Client: The target is the DUF1659 domain-containing protein from Staphylococcus: MNTKQVALILTQNIITPEGKTSKSTRKINQLNPDATNDDLRRFATIIETLTGEHYDQVEVVKTSIISM

The starting minibinder is: MSKKEKFAELAEEVFKEGLSDKAISEFVEEVRKEFGISKSEGRKIVREVLKVLKFFVSFEPDFVYELLVNAHKKLKANQ

Predicted structure:
Amino acid sequence: MNTKQVALILTQNIITPEGKTSKSTRKINQLNPDATNDDLRRFATIIETLTGEHYDQVEVVKTSIISM
Amino acid sequence: MSKKEKFAELAEEVFKEGLSDKAISEFVEEVRKEFGISKSEGRKIVREVLKVLKFFVSFEPDFVYELLVNAHKKLKANQ
Repeated sequence: MNTKQVALILTQNIITPEGKTSKSTRKINQLNPDATNDDLRRFATIIETLTGEHYDQVEVVKTSIISM
Repeated sequence: MSKKEKFAELAEEVFKEGLSDKAISEFVEEVRKEFGISKSEGRKIVREVLKVLKFFVSFEPDFVYELLVNAHKKLKANQ
């Protein structure tokens, strides 16, 4: 496995006073490249508890080295 | 060195020393000074931040400081 970097993109759906849906995203970099999806799910829950935020979507971004 | 870089280095030292009491105490002391809080409150904040940082291979200073601020806000909200 040539995974070099793992990042998460956390998305909140925010409801405006007019009832319109807006998205807020943040990217978290430098996560352990060996992290499993279960590890990353647990991490997101810890962040929710710490910040008081709720994440509607959690995306994993992996960067890998390709041999030339 | 900025205070955010100092906090990132303190956190790195904690993990390098295997969560040693000495490294944790140094981190707690700087957190105590930063927020003007008790040693006990500083330990609570550090404990919460370390739970998050264990998922990382490197610590960006801005993110470490954000975690400290969030943990401090949560602590004060619960008092």

Consultant: All structures and binding effects here are inferred by computation rather than measured.

Client: The first step changes the binder's F to K at position 55 and F to A at position 56. What happens?

Consultant: Predicted binding is far worse. Binder F55, in helix 3, rests against target D39, F43 and I46, while F56, in the following loop, covers target I28 through L31 and F43. The variant cannot be placed reliably, plausibly because both rings are gone. The start remains the running best.

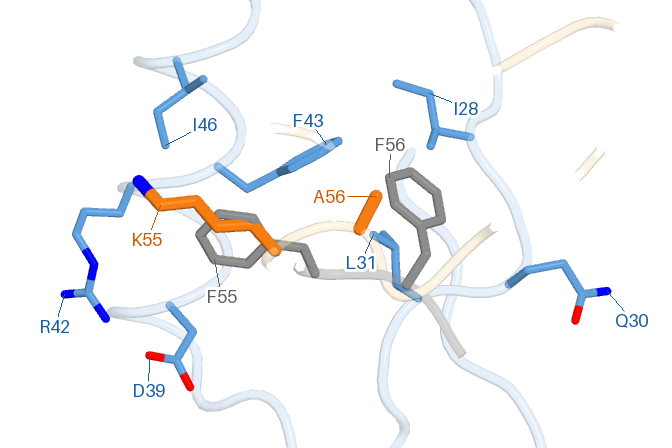
F to K at position 55 and F to A at position 56 are overlaid on the earlier pose near target F43, with old side chains gray, new ones orange and target residues blue. These views use one predicted model apiece and draw its polar contacts as dashes; the text goes by what most predictions agree on, which may be fewer bonds.

Client: What about V to A at position 52?

Consultant: Computed binding goes up, making this the running best. In helix 3, valine presses on target F43 and I47; alanine only grazes those, I46 and L50. Binder N70 gains target T51, while binder K74 loses target L50. A smaller side chain may let the helices settle more comfortably.

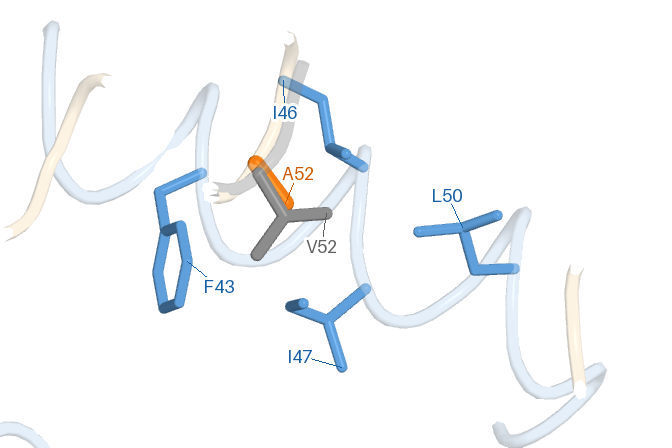
V to A at position 52 is shown with target F43, I46, I47 and L50.

Client: And F to W at position 55 with S to Q at position 58?

Consultant: Predicted affinity is lower. Tryptophan keeps the backbone hydrogen bond with target N32 but loses target I46. In the loop, glutamine touches target Q30 without serine's hydrogen bond. Either loss could matter.

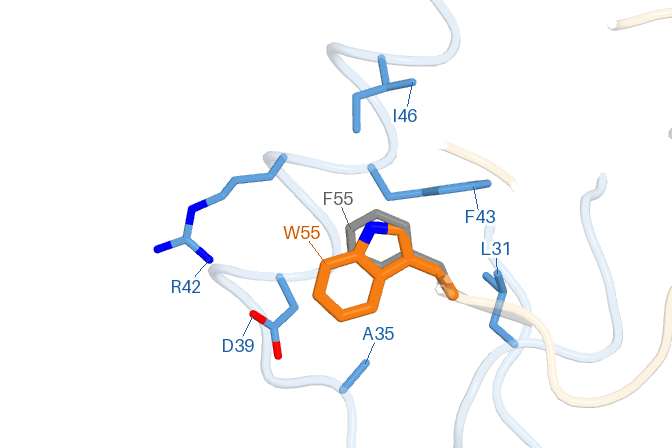
F to W at position 55 appears beside target D39, F43 and I46.

Client: How about F to K at position 55, V to E at position 57 and A to L at position 71?

Consultant: The modelled interaction gets much weaker, with no dependable placement. Beforehand, the binder's loop residue V57 meets target Q30 and N32, and its A71, in helix 4, skims target L50. Lysine again replaces the ring at 55, a reasonable suspect, though never changed alone.

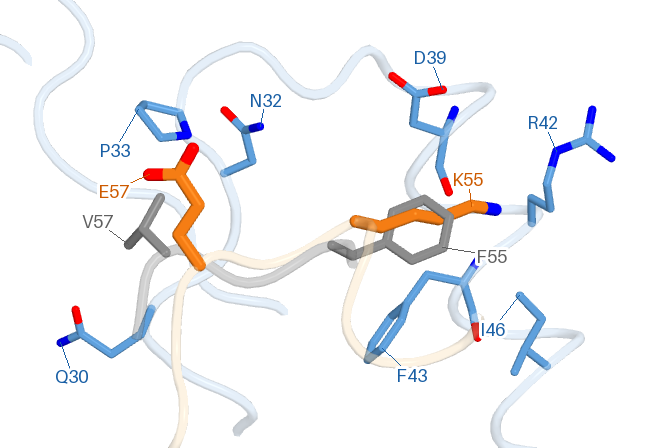
F to K at position 55 and V to E at position 57 are overlaid on the earlier pose near target Q30, N32 and F43.

Client: What of F to A at position 56, V to E at position 57 and E to D at position 60?

Consultant: That design is predicted to bind worse. Alanine loses target I28 and F43. Glutamate keeps the backbone bond with target Q30 but leans on P33, and aspartate gives up a faint touch on target N29 and Q30. Lost hydrophobic cover may be the main cost of these loop changes.

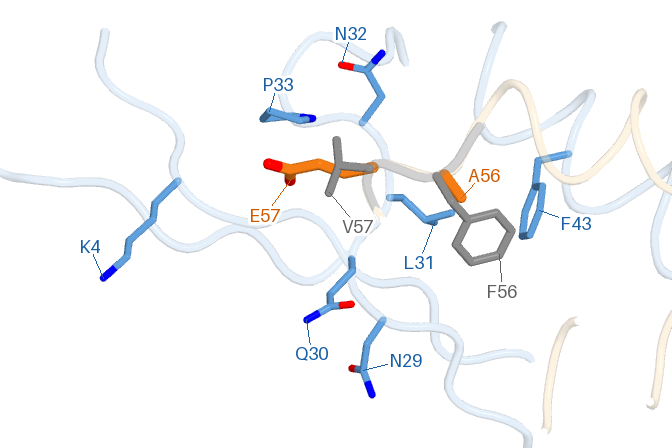
V to E at position 57 and F to A at position 56 are drawn with target Q30, P33 and F43.

Client: Next, F to W at position 63, E to F at position 66 and L to E at position 67?

Consultant: Computed binding goes down sharply, and the bound arrangement is uncertain. In the running best's helix 4, F63 contacts target I28, E66 forms a salt bridge with target R26, and L67 brushes target I47 and L50. Removing the bridge and putting charge near hydrophobic residues could both hurt.

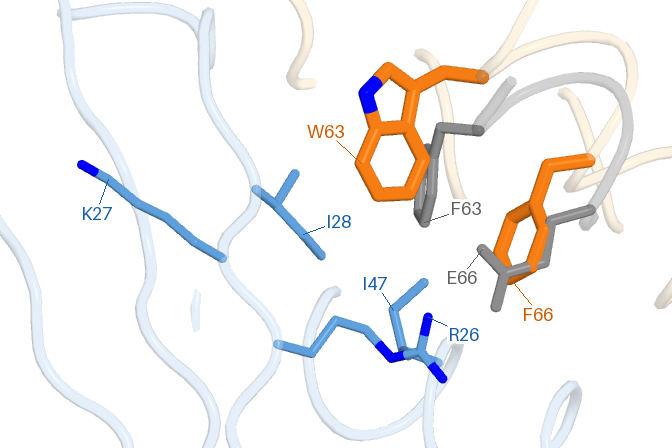
F to W at position 63 and E to F at position 66 appear with target R26 and I28.

Client: And V to S at position 57 with N to Q at position 70?

Consultant: Predicted affinity is essentially unchanged, so the running best stays. Position 57 adds hydrogen bonds with target Q30 and N32, and position 70, in helix 4, still meets target T51. Binder K54 and E60 also engage target N32 and Q30, respectively. The new bonds may only repay the cost of displacing water.

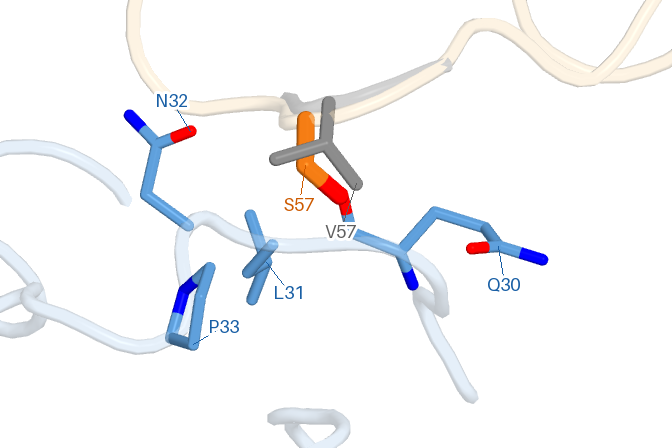
V to S at position 57 is shown beside target Q30 and N32.

Client: What does F to W at position 63 do alone?

Consultant: It is inferior by the score. Both rings lie against target I28, so the contacts don't explain it; perhaps tryptophan fits less neatly.

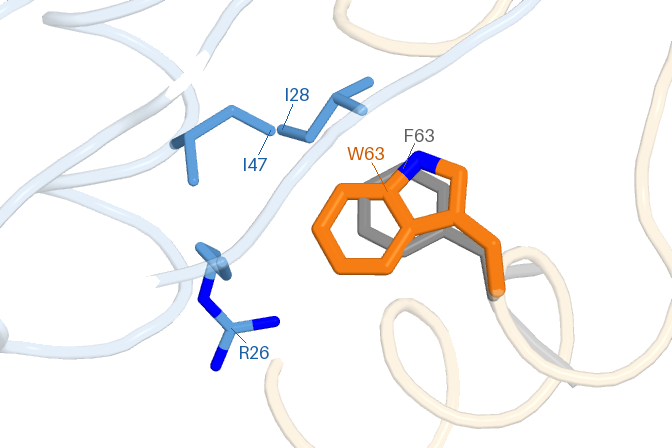
F to W at position 63 is drawn with target R26, I28 and I47.

Client: How about A to I at position 52, S to Q at position 58 and E to M at position 60?

Consultant: Predicted affinity is much lower, with no trustworthy complex to inspect. Isoleucine may crowd target F43 and I47, consistent with alanine beating valine, but serine's hydrogen bond to target Q30 is also at stake.

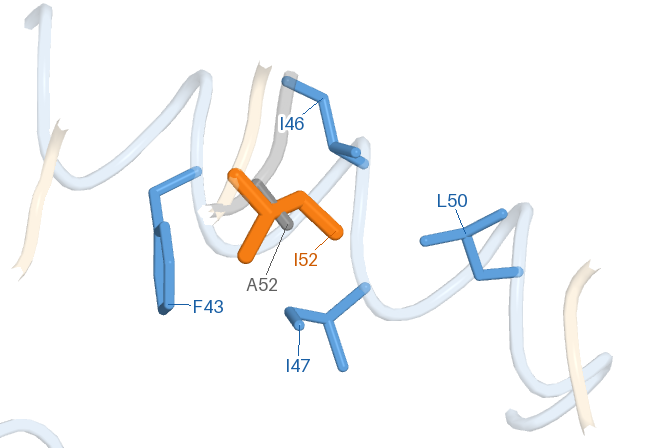
A to I at position 52 appears with target F43, I46, I47 and L50.

Client: What about V to K at position 57 and N to F at position 70?

Consultant: The modelled interaction gets stronger, and both changes join the running best. Lysine keeps the backbone bond with target Q30, adds hydrogen bonds with target N32 and the backbone of target K4, and touches target P33. Phenylalanine spans target R26, L50 and T51, where asparagine met only T51. Greater reach at either position could be responsible.

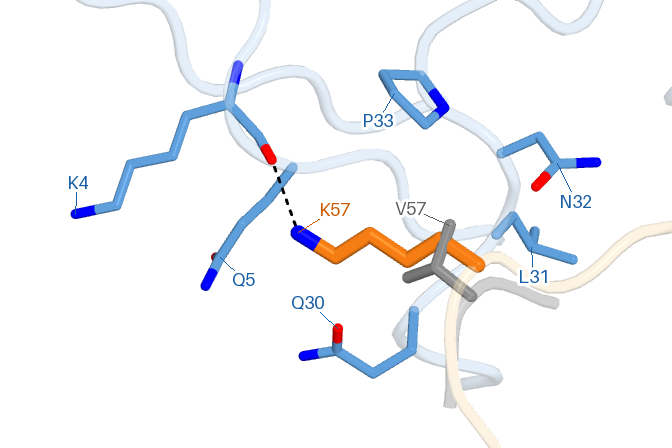
V to K at position 57 is shown with target K4, Q30, N32 and P33.

Client: Then F to L at position 56, F to P at position 63 and F to L at position 70?

Consultant: Computed binding drops steeply. On the target, position 56 retains only L31 and F43, position 70 only T51, and position 63 nothing lasting. Proline may also distort helix 4.

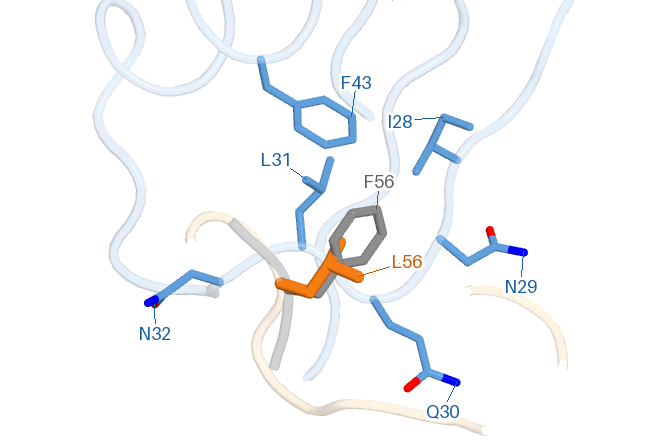
F to L at position 56 appears beside target I28, L31 and F43.

Client: And E to L at position 48, K to R at position 54 and F to M at position 56?

Consultant: This design is predicted to bind better and becomes the running best. In helix 3, leucine settles against target L50, which glutamate hardly reached, a sensible hydrophobic match. Arginine keeps the backbone bond to target N32. Methionine's contacts narrow to target F43, while binder K51 gains target I46 and binder F55 adds a backbone bond to target N32. Its flexibility may help those residues settle, but the credit cannot be divided.

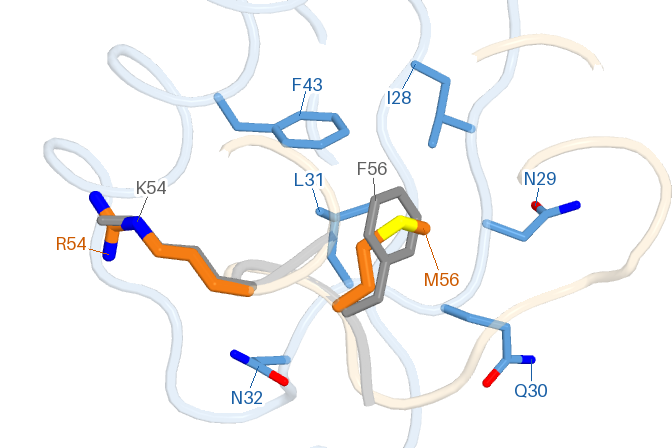
F to M at position 56 and K to R at position 54 are drawn with target N32 and F43.

Client: What follows from S to T at position 58 and F to M at position 63?

Consultant: The modelled interaction gets weaker. Threonine preserves the hydrogen bond to target Q30, but methionine loses the ring's contacts, here target I28 and F43, which seems the likelier cause. Binder M56 spreads onto target I28, Q30 and L31, while binder K51 loses target I46.

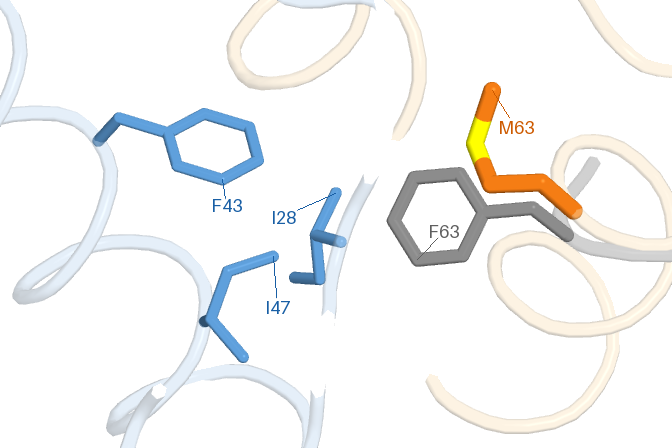
F to M at position 63 is shown with target I28, F43 and I47.

Client: How about M to F at position 56, K to T at position 57 and H to Y at position 72?

Consultant: It is far inferior by the score. Phenylalanine regains its broad contacts, but threonine loses target K4 and P33. Binder R54 and F55 each lose a backbone bond to target N32, and F55 leaves target R42. Position 72, in helix 4, makes no persistent contact either way. A less well seated loop may be the explanation.

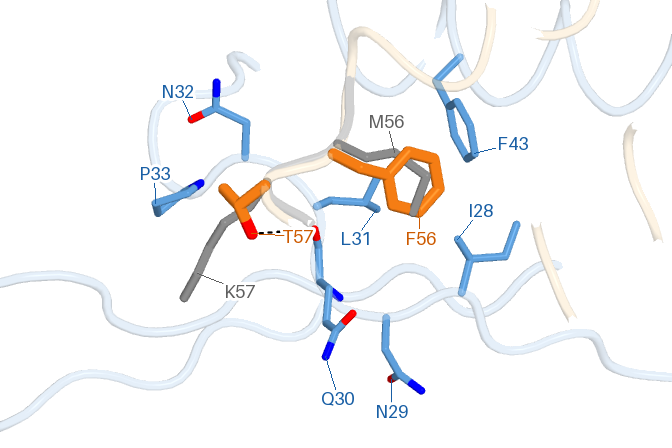
M to F at position 56 and K to T at position 57 appear with target Q30, N32 and F43.

Client: And M to Y at position 56 with F to W at position 70?

Consultant: Predicted binding is much worse. Tyrosine adds target I28, Q30 and L31, yet those same bonds to target N32 disappear, and binder K51 leaves target I46. Tryptophan loses target R26. Extra bulk at either site may disturb the fit.

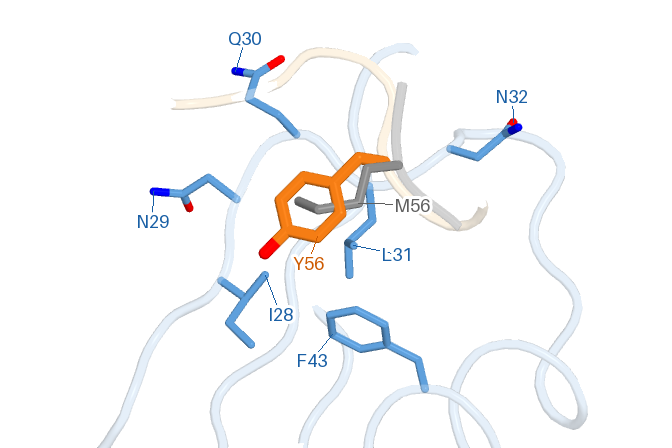
M to Y at position 56 is drawn beside target I28, N32 and F43.

Client: What about L to K at position 48 and S to E at position 58?

Consultant: Computed binding holds about level, and neither change is kept. Lysine still contacts target L50, presumably through its hydrocarbon stem. Glutamate touches target Q30 without serine's hydrogen bond, suggesting that bond is dispensable.

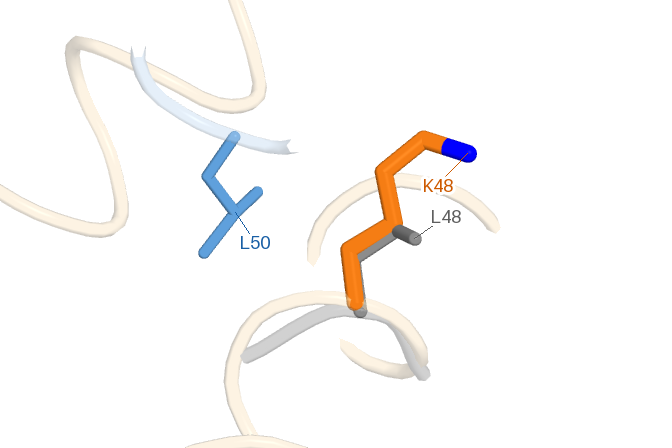
L to K at position 48 is shown with target L50.

Client: Which design is best overall?

Consultant: The one carrying L48, A52, R54, M56, K57 and F70. It is predicted to bind far better than the start, with a confidently modelled interface: MSKKEKFAELAEEVFKEGLSDKAISEFVEEVRKEFGISKSEGRKIVRLVLKALRFMKSFEPDFVYELLVFAHKKLKANQ

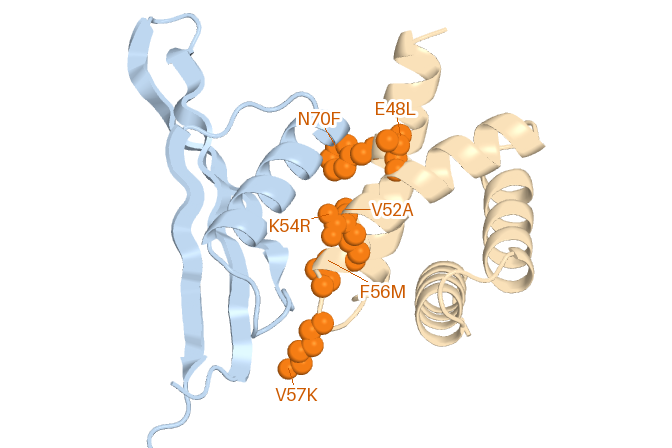
The final complex shows the target in pale blue and the binder in pale orange, with side chains that differ from the start as orange spheres.

Client: So what does this target want from a binder?

Consultant: The predictions favor phenylalanine at binder positions 55, 63 and 70, respectively covering target F43 and I46, I28 and F43, and R26, L50 and T51. They favor small alanine at 52, and leucine or lysine at 48 against target L50. In the loop, they lean toward flexible methionine at 56 and long lysine at 57, with backbone bonds to target Q30 and N32, though these arrive alongside other changes. Binder E66 retains its salt bridge with target R26.

They discourage bulk at 52, lysine at 55, alanine at 56 and replacing the phenylalanine at 63. Every design with tryptophan at 55, 63 or 70 is predicted to bind worse, so fit appears to matter more than size.